# Side-chain substitutions in a nanobody against a Paenibacillus DNA ligase

Target, ATP-dependent DNA ligase from Paenibacillus (possibly a single domain): MKIKNFKTIDAIILGYRTEPQFGLVLGLHFKTVRYKPVGIVEFGFRVDDKRAFLEIAKQIQTRIDKKTYWIEPMLCCQIQYLERTDQHQLRTTIFKGFLFDKDPENCYWTY

Starting nanobody (the binder; both chains numbered sequentially): QVQLVESGGGLVQPGRSLRLSCAASGYSSSIQYMAWYRQAPGKQRELVASILGHRIILYADSVKGRFTISRDNGKNTVYLQMNSLKPEDTAVYYCNVLGSDYWGQGTQVTVSS

Co-folded model of the target and the binder:
Amino acid sequence: MKIKNFKTIDAIILGYRTEPQFGLVLGLHFKTVRYKPVGIVEFGFRVDDKRAFLEIAKQIQTRIDKKTYWIEPMLCCQIQYLERTDQHQLRTTIFKGFLFDKDPENCYWTY
Amino acid sequence: QVQLVESGGGLVQPGRSLRLSCAASGYSSSIQYMAWYRQAPGKQRELVASILGHRIILYADSVKGRFTISRDNGKNTVYLQMNSLKPEDTAVYYCNVLGSDYWGQGTQVTVSS
């Protein structure tokens, strides 16, 4: 059995989904592409986290597209993940908390 | 035990100002998000302003430019400065931890000639 080493990253919240379950659409900056979607986090939320987020999101929602509620990308969160894919997606993601004082401009895809 | 105590309400004429205070106590960890709500008779409670961490501040459209939310550094105390008050601002004002079930008694604000 391999020892699993979760990594952490600070990501931008680009939007959310409520179906089939609650999840946050995560974004990061790349050298030539900004606010790129890099995965969805669906686990690790406390009940208060979900309620707080939904109240905030209503105030900053920009559009709805294919069951994704997009928001102004002004919120960041800390994410644990197990691995990154060749398509620049985060796998096995766990929400660890909001980073209300983190500047979204500083959320880069780093190694 | 968690408590939220609102104060600073009163009866004022239109165009005047009030400053509301809210003290939160009994929390075992830092409160990362606090908000003001208001409820007029016969209406649903509505979100007025929120402060998340120390940098993210959001306002309902109806109060933008007139109301200012702030908090004390290192304390679980939040304030609402209400300028240019209108009769439509008449309500009981509540503070809360955003998304929480915890509610105080509120403080009445009445704006009338």
């Amino acid at each position: 059995m391999k020892i699993k080493n979760f990594k952490t990253i600070d990501a931008i919240i680009l939007g959310y989904r409520t179906e089939p379950q609650f999840g946050l659409v995560l974004g990061l900056h790349f050298k030539t592409v900004r606010y790129k979607p890099v995965g969805i986090v669906e686990f690790g939320f406390r009940v208060d986290d979900k309620r707080a987020f939904l109240e905030i999101a209503k105030q900053i929602q920009t559009r709805i597209d294919k069951k994704t509620y997009w928001i102004e990308p002004m919120l960041c969160c800390q994410i644990q993940y197990l691995e990154r894919t060749d398509q620049h997606q985060l796998r096995t993601t766990i929400f660890k908390g909001f980073l209300f004082d983190k500047d979204p401009e500083n959320c880069y895809w780093t190694y | 035990q968690v408590q939220l105590v609102e104060s600073g309400g009163g009866l004022v004429q239109p165009g005047r100002s009030l400053r509301l205070s809210c003290a939160a106590s009994g929390y075992s960890s830092s409160i990362q998000y606090m908000a003001w709500y208001r409820q007029a008779p016969g209406k649903q409670r509505e979100l007025v302003a929120s402060i998340l961490g120390h940098r993210i501040i959001l306002y309902a459209d109806s109060v933008k430019g007139r109301f200012t939310i702030s908090r004390d550094n290192g304390k679980n105390t939040v304030y609402l400065q209400m300028n240019s008050l209108k009769p439509e601002d008449t309500a009981v004002y509540y503070c809360n931890v955003l998304g929480s079930d915890y509610w105080g008694q509120g403080t009445q604000v009445t704006v009338s000639s």

All structures and effects on binding were computed with a model rather than measured.

## 1. L58A

The predicted affinity of the L58A variant came out far behind that of the starting nanobody, the first incumbent. In the binder's CDR2, L58 had packed against target Q59, I60 and M74. With alanine, the model could not place the binder confidently. A methyl group probably could not reach this largely hydrophobic patch, and leucine was retained.

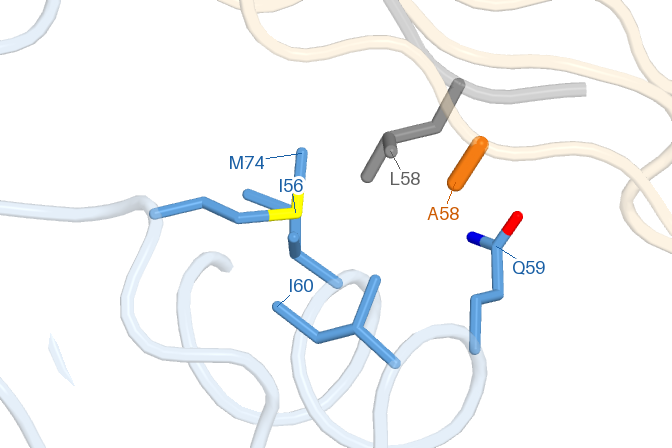
L58A beside target I56, Q59, I60 and M74, with the old side chain in gray, the new one in orange and target residues in blue. Dashes in these pictures mark polar contacts in a single prediction; the discussion ignores those that don't recur across predictions.

## 2. S100L

S100L had no expected effect on affinity. Neither serine nor leucine at this CDR3 position touched the target consistently, although binder Y37 gained packing against target E55. Added hydrophobic surface generally helps only when it has something to be buried against. The incumbent stayed.

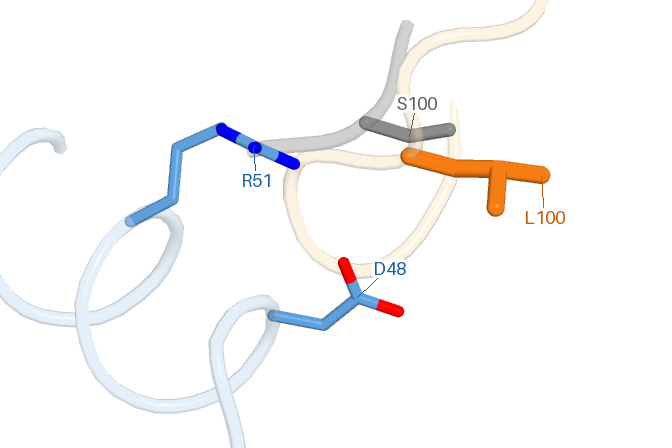
S100L, shown with target D48 and R51.

## 3. D101W

Where D101W was made, the binder's predicted affinity slipped. The CDR3 aspartate had formed a salt bridge with target R51, whereas tryptophan only packed against that arginine. Binder R55 gained a hydrogen bond to the backbone of target M74, but the new contacts apparently did not repay the loss of the charge pair. Aspartate was kept.

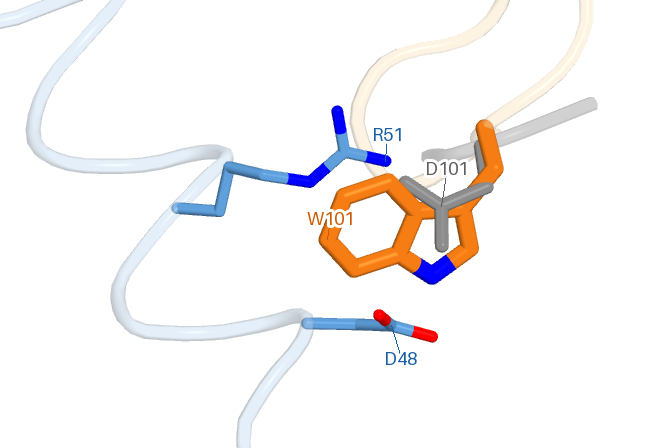
Binder substitution D101W near target D48 and R51.

## 4. R55I

The binder carrying R55I roughly matched the incumbent in modelled binding. In CDR2, R55 had packed on target D101 and hydrogen-bonded to the backbone of target K102. Isoleucine preserved the packing without the bond, suggesting that this bond added little, as is common where water competes for the same partners. The substitution was not adopted.

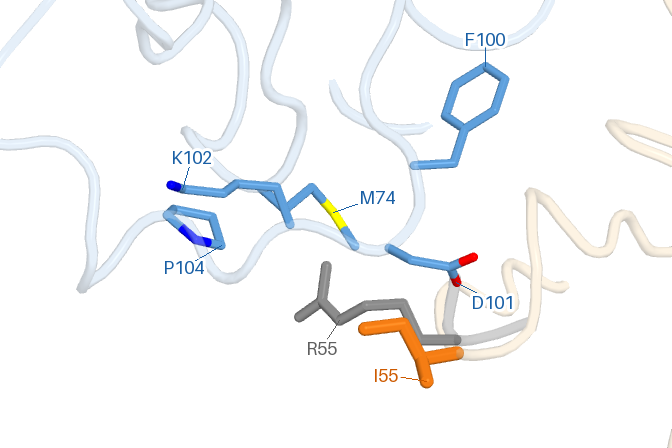
R55I alongside target M74, F100, D101, K102 and P104.

## 5. G53R

G53R was predicted to destabilize the complex severely. The CDR2 glycine had only grazed target F100 and D101. Arginine hydrogen-bonded to the backbones of target M74 and F100, but the binder shifted. Its Y33 left target A52 and F100 for target I56 and Q59, and its H54 lost a backbone hydrogen bond to target D101. The new bonds seemed to come at the cost of the original fit, so glycine remained.

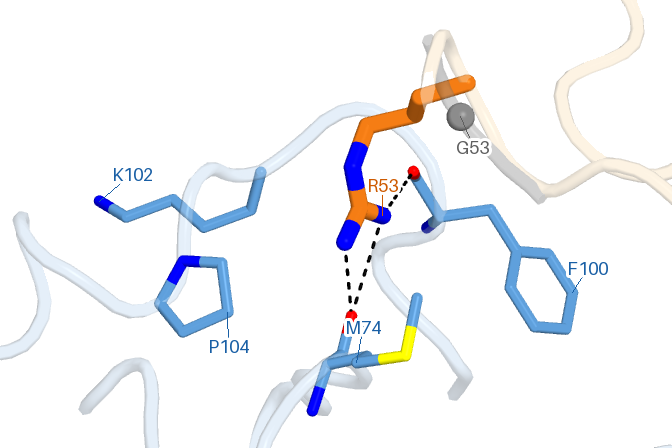
G53R with target M74, F100, K102 and P104, the old binder overlaid on the new pose.

## 6. G53W

Set against the incumbent, G53W fell far behind in computed affinity and was discarded. Where glycine had brushed target F100 and D101, tryptophan yielded no reliable binding arrangement. As with arginine, the likely problem was a large side chain at a point where the binder's backbone ran close to the target.

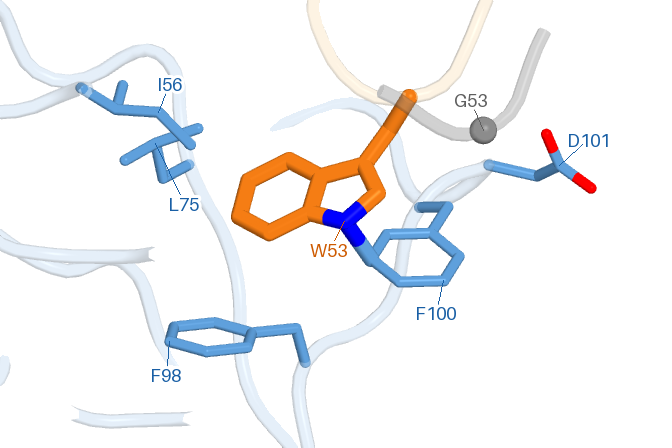
G53W among target I56, L75, F98, F100 and D101.

## 7. Q32E

No real effect on affinity was predicted for Q32E. Glutamine and glutamate, which are nearly identical in shape, both packed on target F100 from CDR1. This contact appeared indifferent to the added charge, and the incumbent was unchanged.

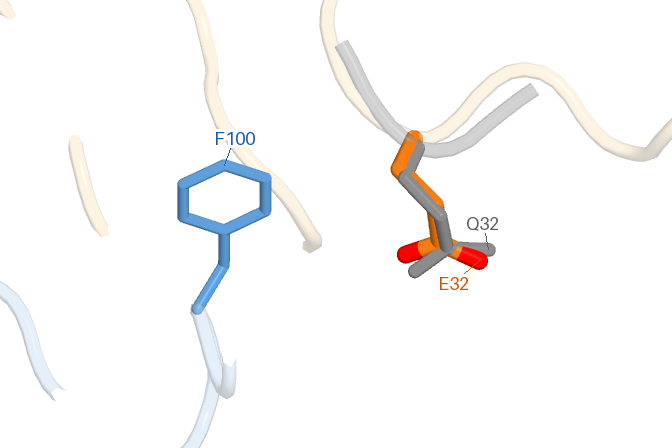
Q32E next to target F100.

## 8. L98I

With L98I, predicted affinity climbed, and this design became the incumbent. Both side chains packed from CDR3 against A52, E55 and I56 on a target helix. Framework residue Y37 of the binder also gained packing on target E55, but the same gain had brought S100L no benefit, so the contacts did not fully explain the result. Isoleucine branches closer to the backbone and may have fitted the helix more snugly.

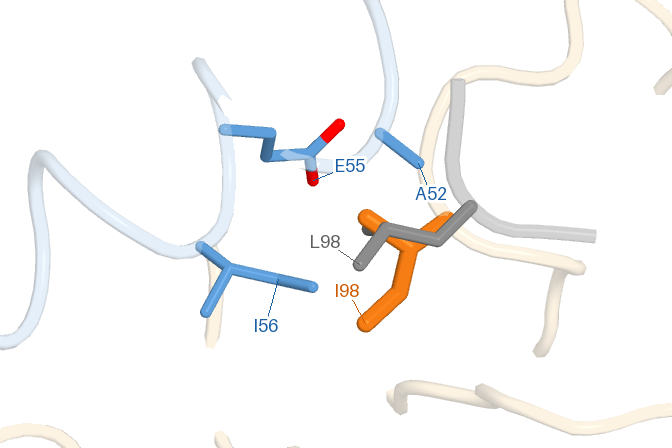
L98I facing target A52, E55 and I56.

## 9. G99Q

Carrying G99Q, the binder underperformed the new incumbent in modelled binding. The backbone of G99, in CDR3, had hydrogen-bonded to target R51 and E55. Glutamine lost both bonds and only skimmed target D48, while binder I98 lost its packing on target E55. A side chain here probably disturbed the close approach those backbone bonds required. Glycine was retained.

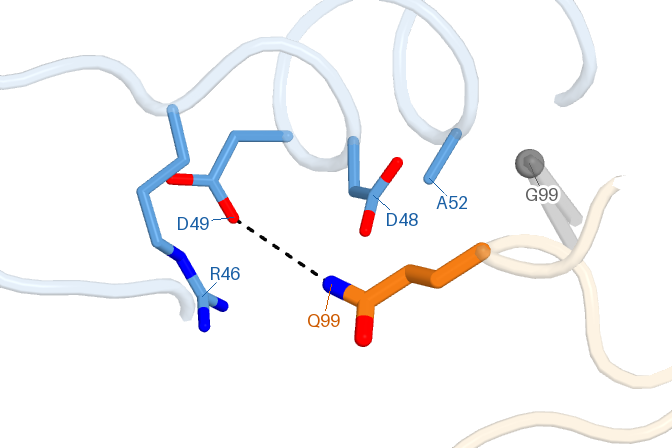
G99Q with target R46, D48, D49 and A52, the old binder superimposed on the new pose.

## 10. S50L

S50L left the computed stability of the complex about the same. The CDR2 serine had hydrogen-bonded to target Q59, which leucine scarcely contacted, and binder L58 also stopped packing on that residue. These particular contacts with Q59 therefore seemed dispensable. With nothing gained, serine stayed.

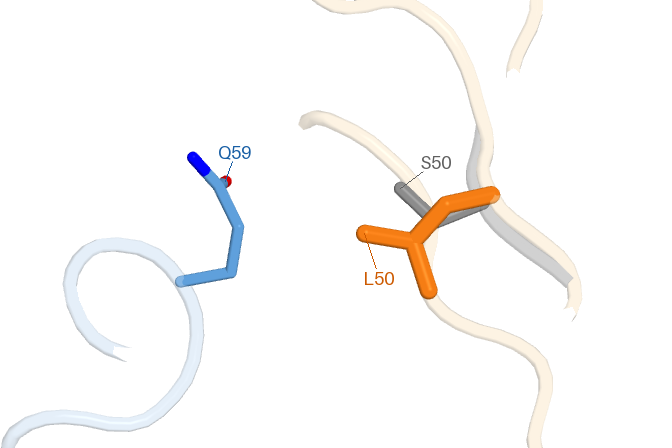
S50L beside target Q59.

## 11. I98R

The I98R variant trailed the incumbent by a wide margin in predicted affinity. Isoleucine had rested on target A52, E55 and I56, but with arginine no dependable pose emerged. Although target E55 offered an opposite charge, the site seemed to need a compact hydrophobic group against A52 and I56. Isoleucine was carried forward.

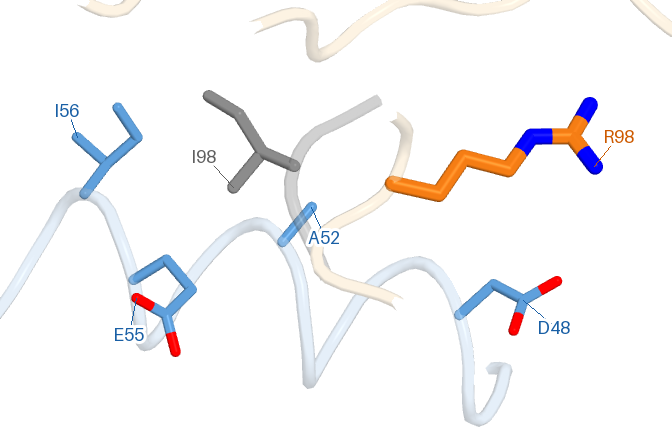
I98R with target D48, A52, E55 and I56.

## 12. L52Y

The expected effect of L52Y on affinity was detrimental. Tyrosine kept this CDR2 position's packing on target I56 and F100, and binder I56 gained a contact with target L75. However, binder Y37 lost both its hydrogen bond and its packing with target E55, and binder I98 lost contact with target I56. The larger ring may have changed how the binder sat against the helix, and it was not kept.

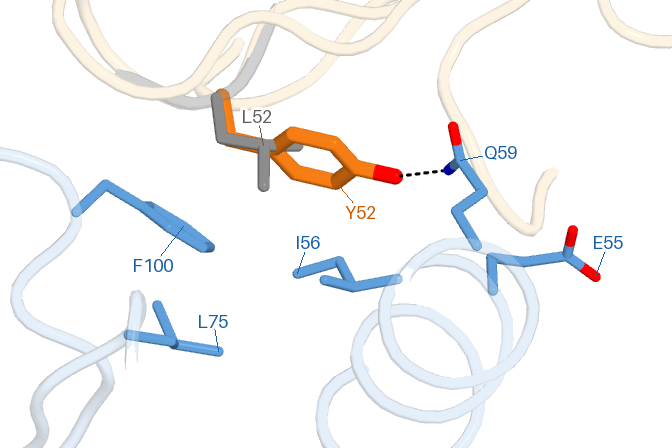
L52Y amid target E55, I56, Q59, L75 and F100.

## 13. G53V

Predicted affinity dropped steeply with G53V, leaving the incumbent in place. In contrast to glycine, with its light contact with target F100 and D101, valine gave no pose that could be trusted. Even a modest side chain was apparently too much. Space may have been limiting, or the loop may have needed a backbone conformation that glycine adopts most easily.

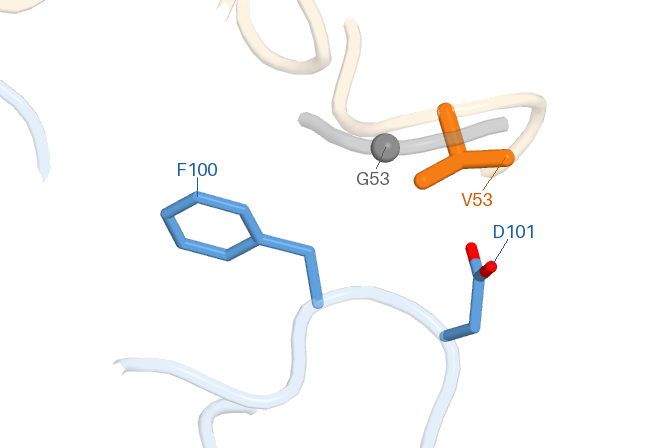
G53V next to target F100 and D101.

## 14. L52T

The L52T design bound far less well than the incumbent in the model and was dropped. Threonine still packed on target I56 and F100. As with tyrosine, binder I56 gained contact with target L75 while binder Y37 lost packing on target E55. These small changes did not account for so large a fall, but a shorter, polar side chain plausibly suited the two hydrophobic partners poorly.

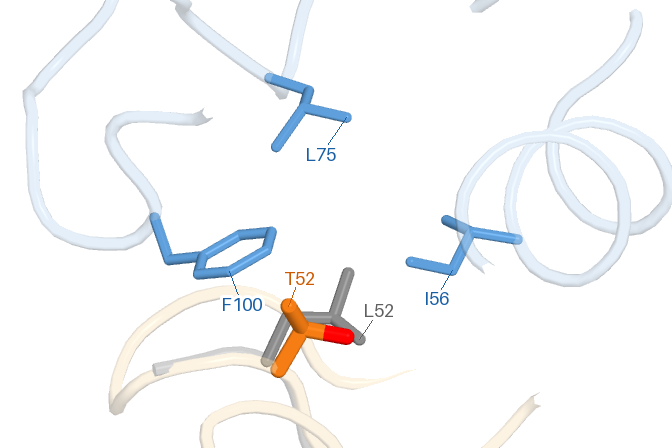
L52T with target I56, L75 and F100.

## 15. G99K

G99K was computed to weaken the complex greatly. Lysine packed on target E55 and formed a salt bridge with it, but glycine's backbone hydrogen bonds to target R51 and E55 disappeared, as did the packing of binder I98 on target I56. Glutamine and lysine had now both disrupted these bonds and a contact of the neighboring isoleucine, suggesting that close backbone fit mattered more than a new charge pair. Glycine stayed.

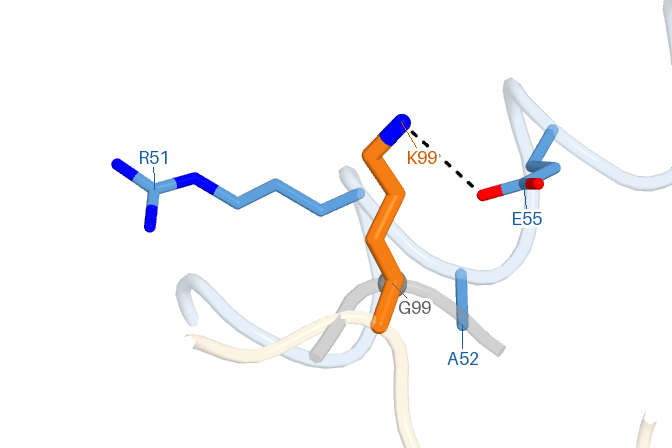
G99K near target R51, A52 and E55.

## 16. L52V

In predicted affinity, L52V came out behind the incumbent. Valine maintained packing on target I56 and F100, and binder I56 again gained target L75, but binder Y37 lost its hydrogen bond and packing with target E55. Valine fared better than the similarly shaped threonine, consistent with a preference for hydrophobicity. Since larger and smaller replacements both fell short, leucine's size and shape seemed to matter too, and it was retained.

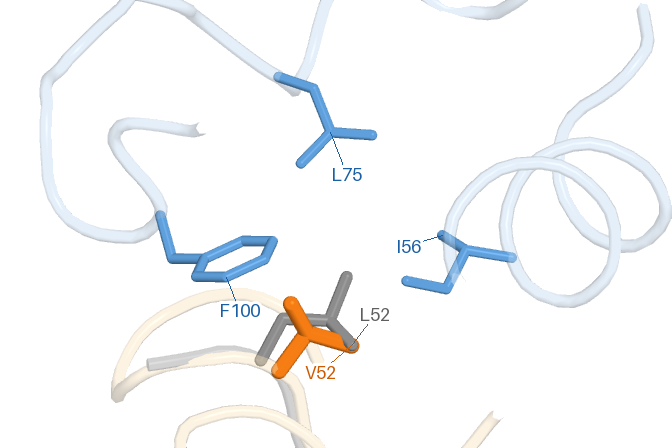
L52V beside target I56, L75 and F100.

## 17. I56Y

The modelled effect of binder substitution I56Y was strongly detrimental. This CDR2 isoleucine had packed on target M74 and F100, whereas tyrosine contacted M74 and L75. Binder R55 gained packing on target D103, but binder H54 lost a hydrogen bond to target D101, and binder Y37 lost packing on target E55. The ring probably could not fit where isoleucine had met F100. The incumbent stood.

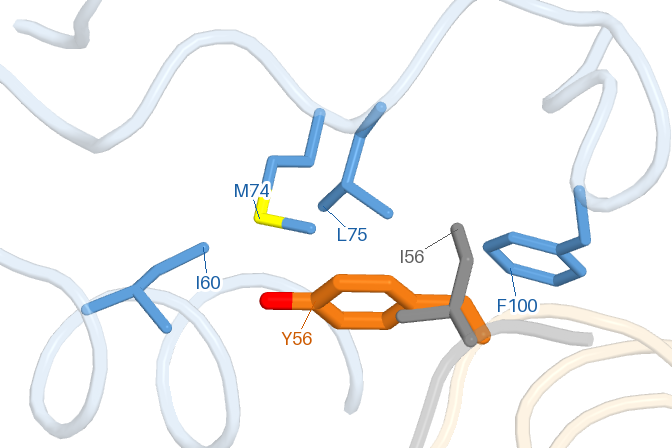
Binder substitution I56Y among target I60, M74, L75 and F100.

## 18. G53Y

Where G53Y was made, expected affinity fell sharply. The model found no convincing placement for the binder once tyrosine replaced the glycine beside target F100 and D101. Charged, aliphatic and aromatic replacements had all fared much worse, pointing to a need for glycine itself, which was kept.

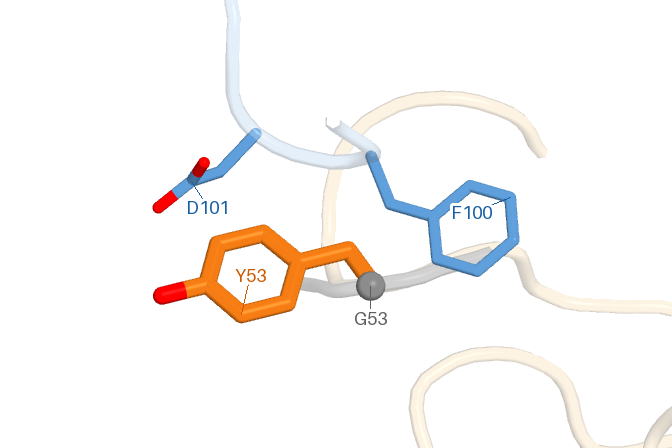
G53Y alongside target F100 and D101.

## 19. Y33N

The binder carrying Y33N outperformed the incumbent in predicted binding and replaced it. In CDR1, tyrosine had packed on target A52 and F100, while asparagine touched only F100. Framework residue L47 of the binder gained packing on target E55 and a backbone hydrogen bond to target Q59, and binder H54 gained packing on target D101. Meanwhile, binder Q32, L58 and I98 lost packing on target F100, Q59 and E55, respectively. The smaller side chain may have let the binder settle more favorably, although this mixed exchange of contacts gave no single explanation.

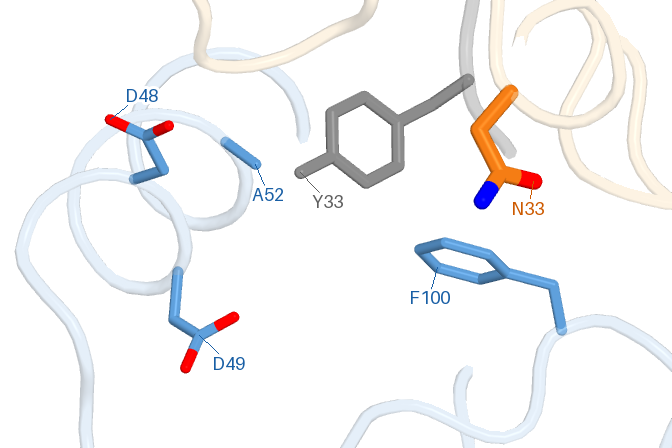
Y33N with target D48, D49, A52 and F100.

## The final design and the target's preferences

The best design, Y33N/L98I, had a confidently modelled interface and was predicted to bind far better than the starting nanobody.

Final sequence: QVQLVESGGGLVQPGRSLRLSCAASGYSSSIQNMAWYRQAPGKQRELVASILGHRIILYADSVKGRFTISRDNGKNTVYLQMNSLKPEDTAVYYCNVIGSDYWGQGTQVTVSS

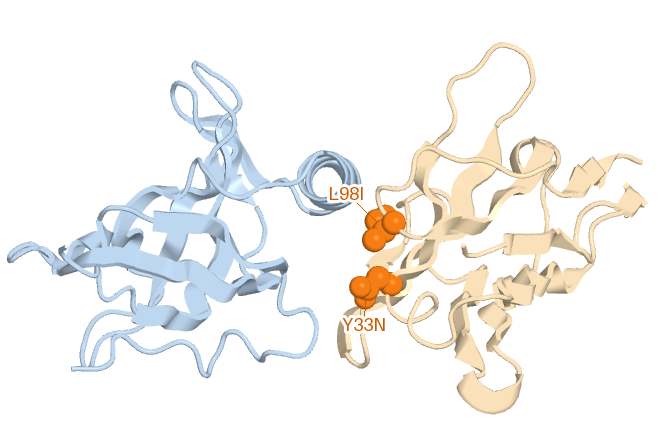
The whole final complex, with the target in pale blue, the binder in pale orange and the side chains that differ from the start as orange spheres.

The predictions favored medium-sized aliphatic side chains on the hydrophobic surface formed by target A52, I56, I60, M74 and F100. In the binder, this meant L52 against target I56 and F100, I56 against target M74 and F100, L58 against target I60 and M74, and I98 against target A52 and I56. At binder position 33, asparagine was preferred to the bulkier tyrosine beside target F100.

Around this surface, the predictions favored an acidic residue at binder position 101 to pair with target R51, and glycine at binder positions 53 and 99, where the backbone approached the target closely. Binder Y37 and H54 supplied hydrogen bonds to target E55 and D101, respectively, though neither was itself varied. Binder positions 32, 50, 55 and 100 each tolerated the one substitution tried, without benefit.

The changes to avoid in the binder, according to the predictions, were adding side chains at the two glycines, shortening L52 or L58, putting tyrosine at 52 or 56, placing a charge at 98, and giving up the salt bridge at 101. Preserving the close fit of these positions was favored over adding a new hydrogen bond or charge pair at their expense.